The target is the flagellar protein FliT from Jeotgalibaca.

Target sequence: MDERIIRIKEMQKMTANWDGSAAQAQEVISHLKPLVVYLSTMEAVPYSPEEALLLQAIITKQQEMIAVLKVAKAEVATEMRAMNKKEALVKNYLYPRKQPTFVNHHL

Starting nanobody, numbered sequentially along the chain: QVQLVESGGGLVQAGGSLRLSCAASGISIFFNVVAWYRQDPGKQRALVARISPLGSTDYDDSVKGRFTISRDNAKNTVHLQMNSLKPEDTAVYYCNAENELLDEEYWGQGTQVTVSS

Co-folded model of the target and the binder:
């Protein structure tokens, strides 16, 4: 089907032009989703050898982009936990409790 | 309407073989991770075998070397070749298809496999 191969080629071009960054991966994935829905909702029709090769390249890049996004999301979560600890330490320093605290954590 | 239809189950003697098929309609499974799960009465479904869109496979230790998962994207089907069957392989087997990009998951209705002594 002429429209199908055209869309597959557009998908391959988008994924091939990915710069490797998480920001662009998120952008590329947002454009891929409608095309994947389009292809996934079609009745099962065999892909040509050309279509299959292009789709394999697209899937490889999609997996790489999802992996990069997962790492970036984990790094953001780690940074947020570290910022929350710094905020708590600054708050305690600026607004200390009046009673002394005796700390013995190694019994 | 998306459907996964399992077939190929039945009764077989220990040491025998069965080939399960999962035929998809209403979607192309080309982008899906497809898996076979088993369910024993009163238990949760447990992963048996999984195949990625690019053909990478993963198996439960209890079936390694005996079961083989394969995909035929042209026919929109996935197969589980079950060799050297044992009575403990008796269960209902379910096909599962997951699209990680779209966060979509589909299940079949299951097919009974019964292995007699």
């Amino acid at each position: 089907m002429d429209e199908r191969i055209i869309r597959i080629k557009e998908m391959q071009k988008m994924t091939a032009n990915w710069d490797g960054s998480a920001a662009q991966a998120q952008e590329v994935i947002s454009h891929l989703k409608p095309l994947v829905v389009y292809l996934s909702t079609m009745e099962a029709v065999p892909y040509s050898p050309e279509e299959a090769l292009l789709l394999q390249a697209i899937i490889t890049k999609q997996q790489e982009m999802i992996a990069v996004l997962k790492v970036a999301k984990a790094e953001v979560a780690t940074e947020m936990r570290a910022m929350n600890k710094k905020e708590a330490l600054v708050k305690n320093y600026l607004y200390p409790r009046k009673q002394p605290t005796f700390v013995n954590h190694h019994l | 309407q998306v459907q996964l239809v399992e077939s190929g189950g039945g009764l077989v003697q220990a040491g025998g073989s069965l080939r399960l098929s999962c035929a998809a309609s209403g979607i192309s499974i080309f982008f899906n991770v497809v898996a076979w799960y088993r369910q024993d009465p009163g238990k949760q479904r447990a992963l048996v075998a999984r195949i990625s869109p690019l053909g990478s496979t993963d198996y439960d230790d209890s079936v390694k070397g005996r079961f083989t998962i394969s995909r035929d994207n042209a026919k929109n089907t996935v197969h589980l070749q079950m060799n050297s069957l044992k009575p403990e392989d008796t269960a209902v087997y379910y096909c599962n298809a997951e699209n990680e990009l779209l966060d979509e998951e589909y299940w079949g209705q299951g097919t009974q496999v019964t292995v007699s002594s």

Every effect described here comes from evaluating the interface in a computed structure, and neither the structures nor the outcomes are measured.

The first mutant is S28T, in the binder's CDR1. The serine rests against target S40, and their backbones share a hydrogen bond. The mutation is predicted to leave affinity about the same. Threonine only grazes target L39 and S40, without the hydrogen bond, so the contacts don't explain the tie. The starting design remains the template, the best design so far.

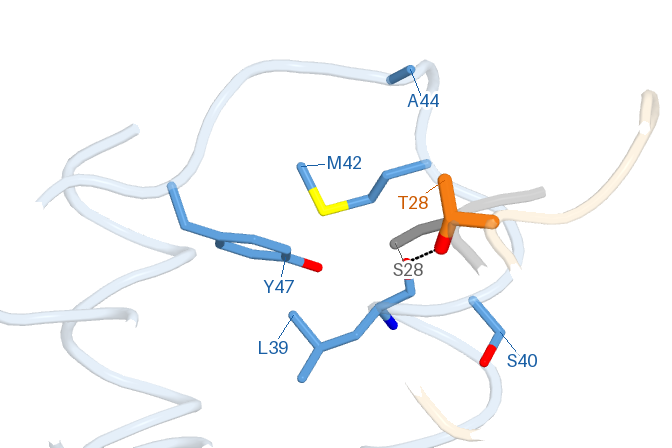
S28T near target L39, S40 and Y47, with the old side chain in gray, the new one in orange and target residues in blue. Dashes in these pictures mark polar contacts in a single prediction; the text goes by what most predictions agree on, which may be fewer bonds.

Next comes F30Y/T57I. In CDR1, F30 lies against target Y47, L55 and I59, while T57 in CDR2 makes no lasting contact. This binder is a stronger predicted hit than the template and takes its place. Y30 keeps Y47 and L55, and I57 stays clear of the target. Tyrosine preserves the aromatic ring and adds a hydroxyl, which may suit the edge of a hydrophobic patch, but neither replacement can be credited alone.

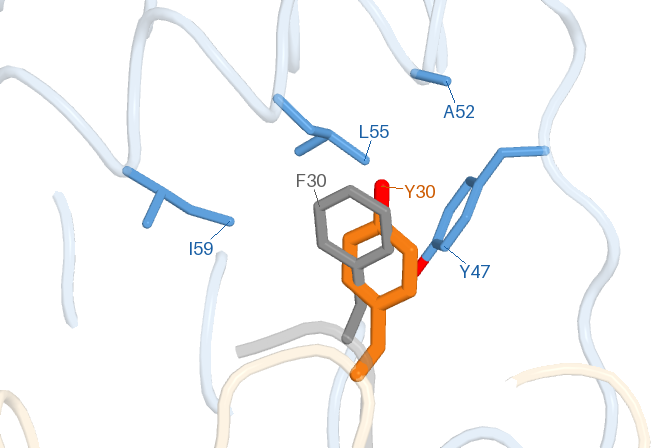
F30Y with target Y47, A52, L55 and I59.

E100N changes a CDR3 glutamate that leans on target I66 and forms a salt bridge with target K70. Predicted binding drops sharply. The mutant has no reliable placement on the target, so there are no new contacts to read. Asparagine is shorter and uncharged, and losing both the reach and the ion pair is the likely cause.

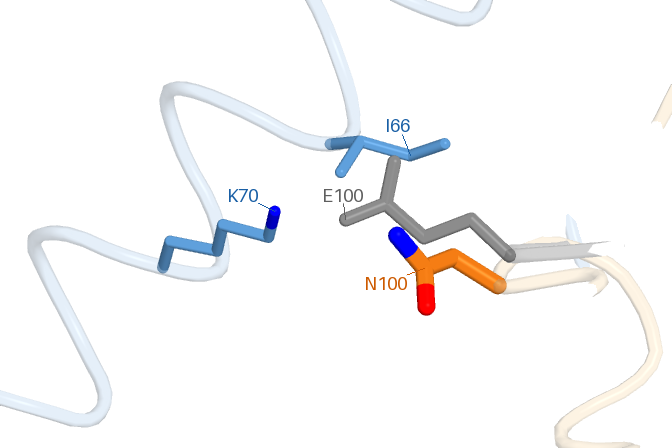
E100N with target I66 and K70.

S28R/N99D replaces the serine bonded to target S40, along with a CDR3 asparagine that brushes target V36 and S40. The predicted effect on binding is detrimental, and the binding geometry becomes uncertain. Arginine may be too bulky here, or aspartate may bring an unpaired charge too near V36.

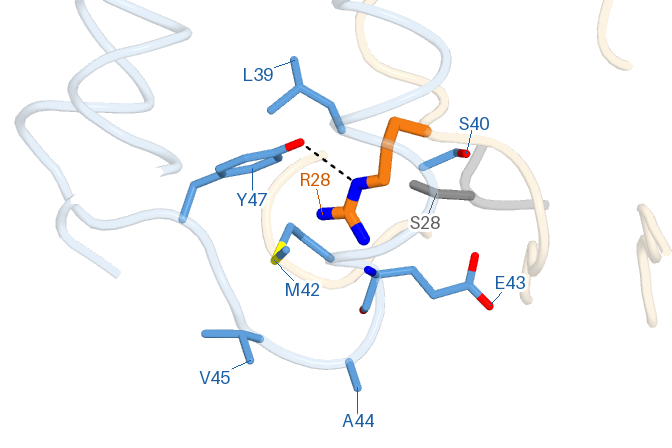
S28R with target L39, S40 and nearby residues, including E43 and Y47.

L102F enlarges a CDR3 leucine that sits on target K33, V36 and V37. It appears detrimental to predicted binding. The ring keeps K33 and V36 but trades V37 for I29. Binder E104 gains a salt bridge to target K33, and framework N76 meets target E43. However, the S28 hydrogen bond is lost, as are the contacts of binder L54 with Q56 and binder L101 with V36. The larger side chain probably shifts the whole nanobody.

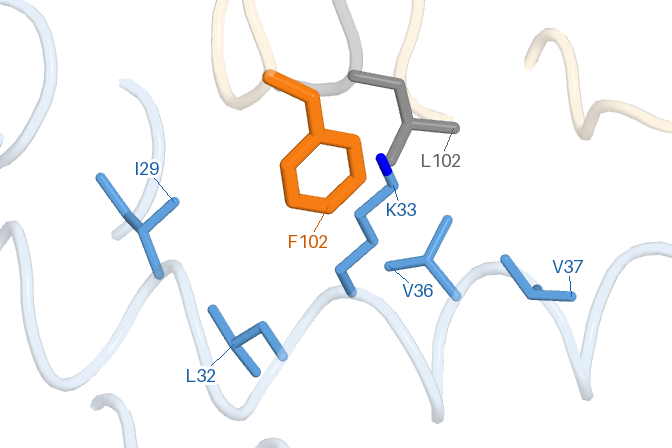
L102F with target I29, L32, K33, V36 and V37.

L54Y alters a CDR2 leucine nestled against Q56, I59 and T60 of a target helix. The mutation severely compromises predicted affinity, and no trustworthy complex emerges. A long, rigid ring with a polar tip presumably cannot fit the way leucine does.

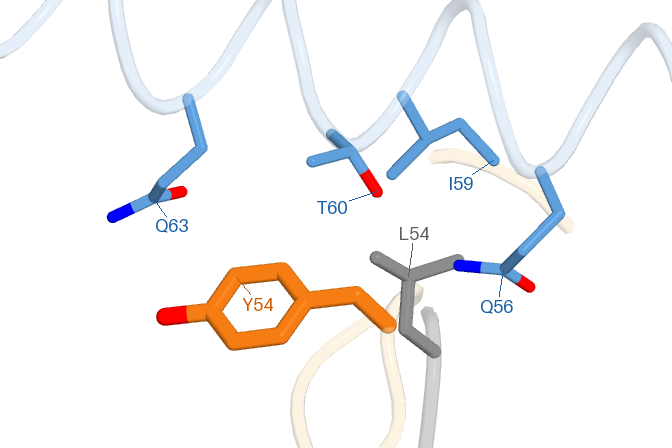
L54Y with target Q56, I59, T60 and Q63.

I27P/S28E changes neighboring CDR1 residues: I27 skims target S40, and S28 makes the backbone bond to it. This binder is a weaker predicted hit than the template, with no dependable docking position. Proline could distort the loop, or glutamate could be too large for position 28, and the pair cannot tell us which.

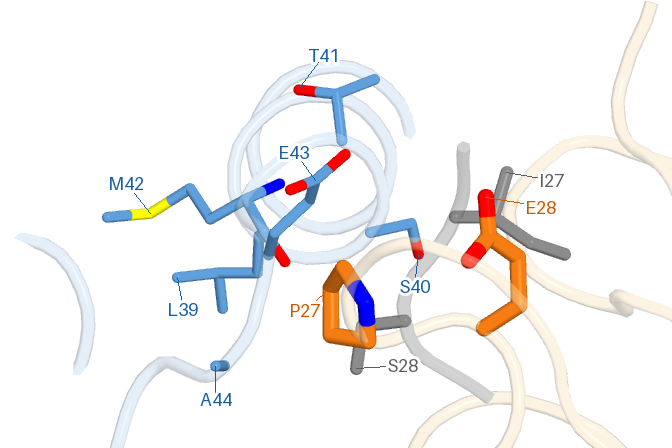
I27P/S28E laid onto the earlier design's pose, with target L39 through A44.

S28M puts a long hydrophobic side chain in place of that same serine at target S40. Predicted binding goes down. Methionine reaches target L39, S40 and Y47, but the backbone hydrogen bond disappears. Binder Y30 loses Y47, and binder L54 swaps Q56 for Q63. Methionine seems to compete with Y30 for room, gaining contacts at its neighbor's expense.

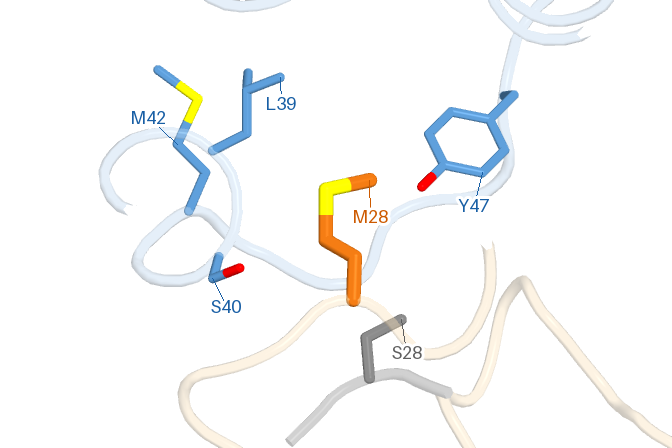
S28M with target L39, S40, M42 and Y47.

D103E lengthens a CDR3 aspartate that has no persistent contact with the target. The predicted effect on binding is favorable, and this mutant becomes the template. Glutamate makes no lasting contact either, so the contacts don't account for the gain. An indirect effect on loop shape is one possibility.

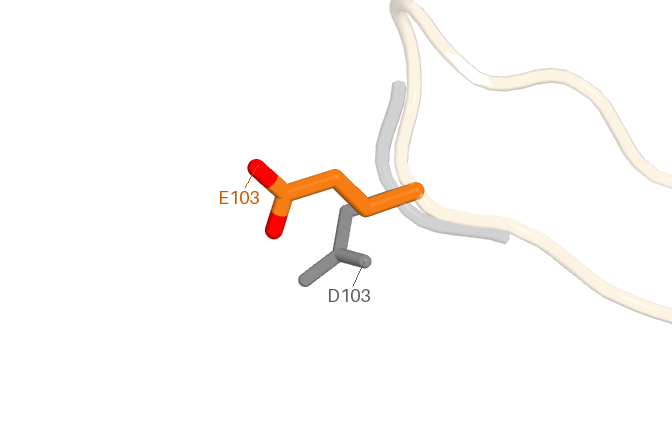
D103E, with no target residue close enough to draw.

I27Q/L101Y pairs a replacement at the light I27 contact with target S40 and another in CDR3, where L101 fits among target I29, L32, K33, V36, Q62 and I66. The pair appears detrimental to predicted binding. Q27 still only brushes S40. Y101 hydrogen-bonds to the backbone of I29 and keeps the leucine's other partners except I66. The new bond may not repay a poorer fit, although Q27 could also be responsible.

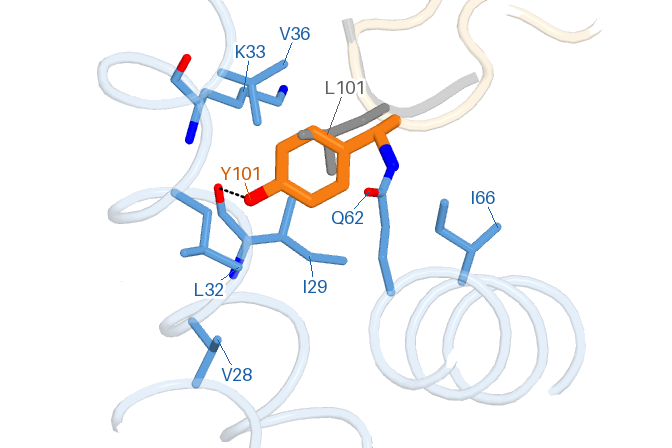
L101Y with target I29, L32, K33, V36, Q62 and I66.

L101P replaces the same leucine, which spans the target helices from I29 and V36 to Q62 and I66. The mutation heavily compromises predicted affinity, leaving no credible binding arrangement. Proline probably fills too little of this largely hydrophobic site, and it may also bend CDR3 out of shape.

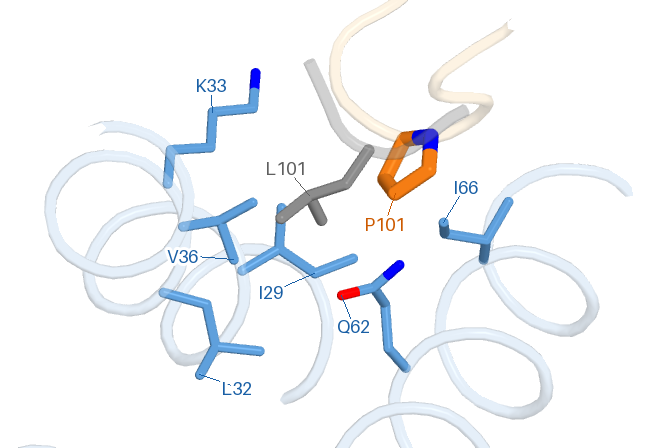
L101P laid onto the earlier design's pose, with target I29, L32, K33, V36, Q62 and I66.

I27L swaps the isoleucine grazing target S40 for its isomer. This binder is a weaker predicted hit than the template. Leucine makes only glancing contact with target S40 and E43, and the S28 backbone bond is lost. Moving the side chain's branch point may nudge the loop, with little hydrophobic surface here to compensate.

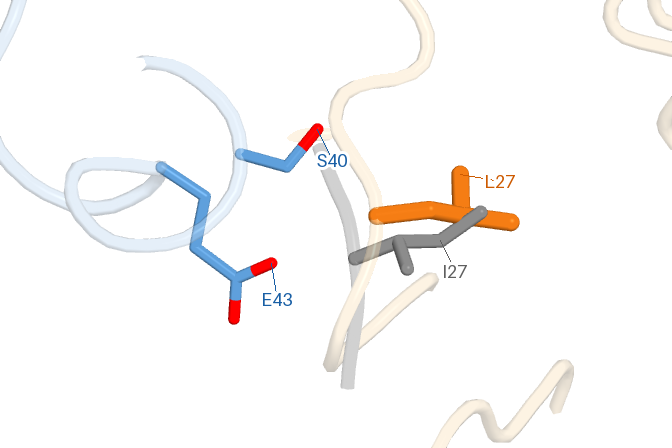
I27L with target S40 and E43.

I57T/L101F restores the original threonine at a CDR2 position without steady contacts, and puts a ring in place of the leucine between the target helices. Predicted binding falls. T57 stays off the target and F101 keeps all the leucine's partners, while binder L54 loses target T60. The ring may be slightly oversized, or I57 may have been helping indirectly. Either way, both mutants with an aromatic residue at 101 fare worse.

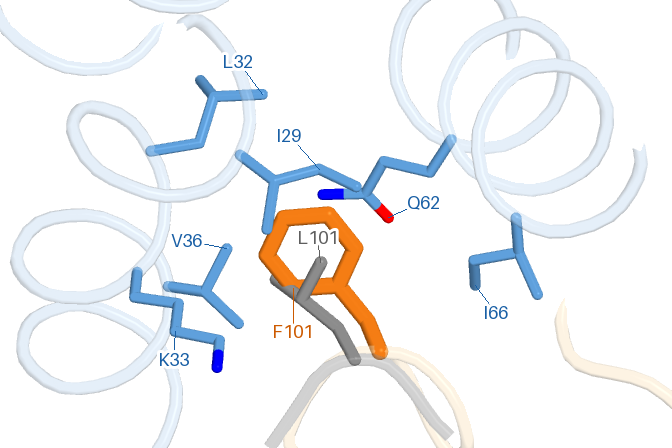
L101F with target I29, L32, K33, V36, Q62 and I66.

I27E introduces a charge where isoleucine only skims target S40. The predicted effect on binding is favorable, and the replacement joins the template. Glutamate settles against target S40 and T41, although binder Y30 gives up a contact with target I59 that it had regained in the previous template. No salt bridge appears, so the likely benefit is a closer fit of a flexible, polar side chain against the polar end of this helix.

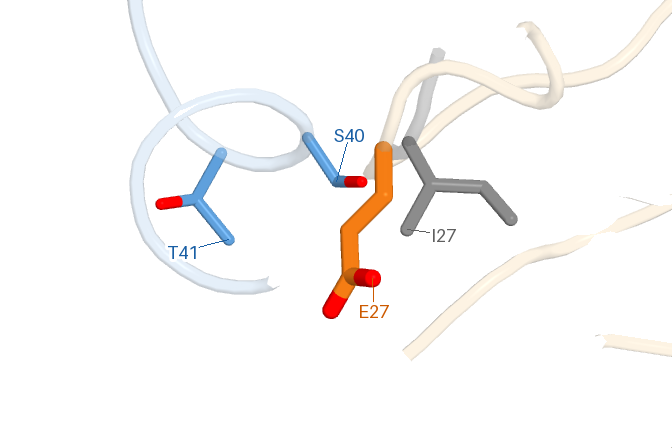
I27E with target S40 and T41.

L54Y is now tried on this template, where the leucine still contacts target Q56, I59 and T60. It again appears strongly detrimental to predicted binding. This time the tyrosine can be placed: it keeps I59 and reaches Q63, but leaves Q56 and T60. That supports the idea that the ring is a poor match for the surface leucine covers.

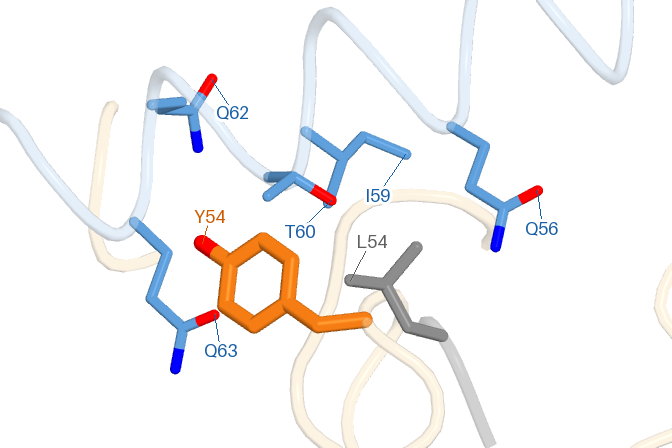
L54Y with target Q56, I59, T60, Q62 and Q63.

S52T/E98D makes conservative replacements in CDR2 and CDR3, at residues with no stable target contact. The pair leaves predicted affinity about unchanged and is not carried forward. Neither new side chain engages the target, which probably explains the tolerance.

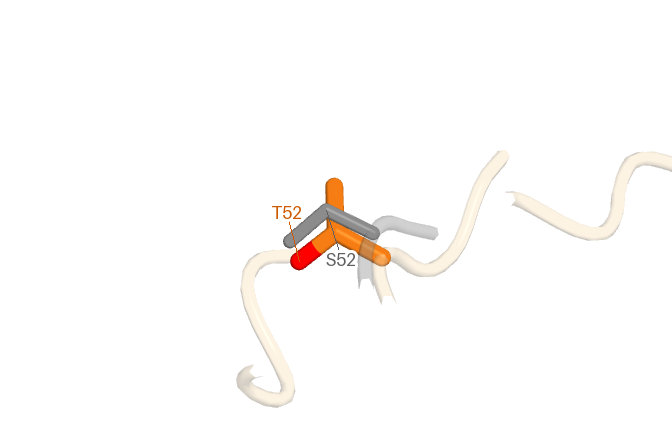
S52T, with no target residue close enough to draw.

S28T is retried with E27 next door, the serine still resting on target S40 and bonded to its backbone. This binder is a weaker predicted hit than the template. Threonine keeps both interactions, but binder E27 loses target T41. The extra methyl group may disturb a contact that the starting design lacked, which would explain why the same replacement was neutral there.

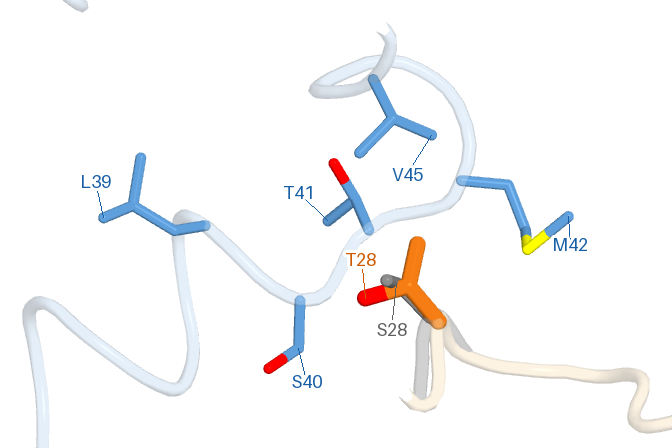
S28T with target L39, S40, T41, M42 and V45.

The best design overall is I27E/F30Y/T57I/D103E. It is predicted to bind far better than the starting nanobody, with moderate confidence in the modelled interface.

Final sequence: QVQLVESGGGLVQAGGSLRLSCAASGESIYFNVVAWYRQDPGKQRALVARISPLGSIDYDDSVKGRFTISRDNAKNTVHLQMNSLKPEDTAVYYCNAENELLEEEYWGQGTQVTVSS

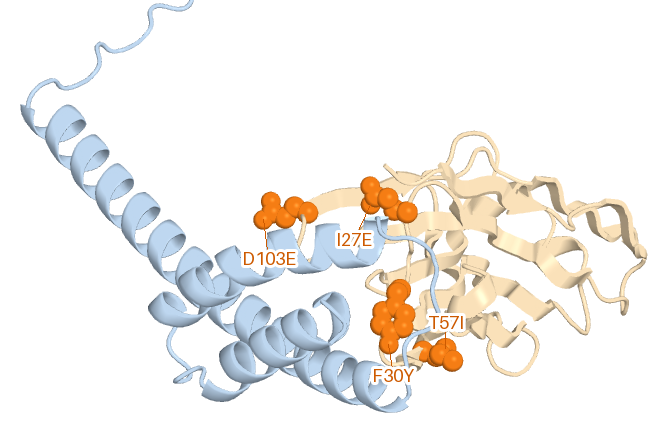
The final complex, with the target in pale blue, the binder in pale orange and the side chains that differ from the start as orange spheres.

Against this target, the predictions favor hydrophobic side chains of the right size on the helical face. Binder L101 lies between the helices, from target I29, L32 and V36 across to Q62 and I66. L102 covers target K33, V36 and V37, while L54, alongside P53, sits on the helix around target I59. Every mutant that changes one of these leucines does worse. Aromatic residues have their place in CDR1, with Y30 against target Y47 and L55, and F31, which was never varied, against V36, L39, L55 and I59.

Around that core, the predictions favor a long acidic residue at binder position 100 to pair with target K70, glutamate at 27 against target S40 and T41, and a small serine at 28 with its backbone bonded to S40. I57 and E103 are worth keeping, though neither has a steady contact and I57 was never tested alone.

The models argue against rings at 54, 101 and 102, bulk at 28, proline at 101 and asparagine at 100. A new hydrogen bond or salt bridge is not enough by itself, since mutants that gain one here still have weaker predicted binding when existing contacts are lost.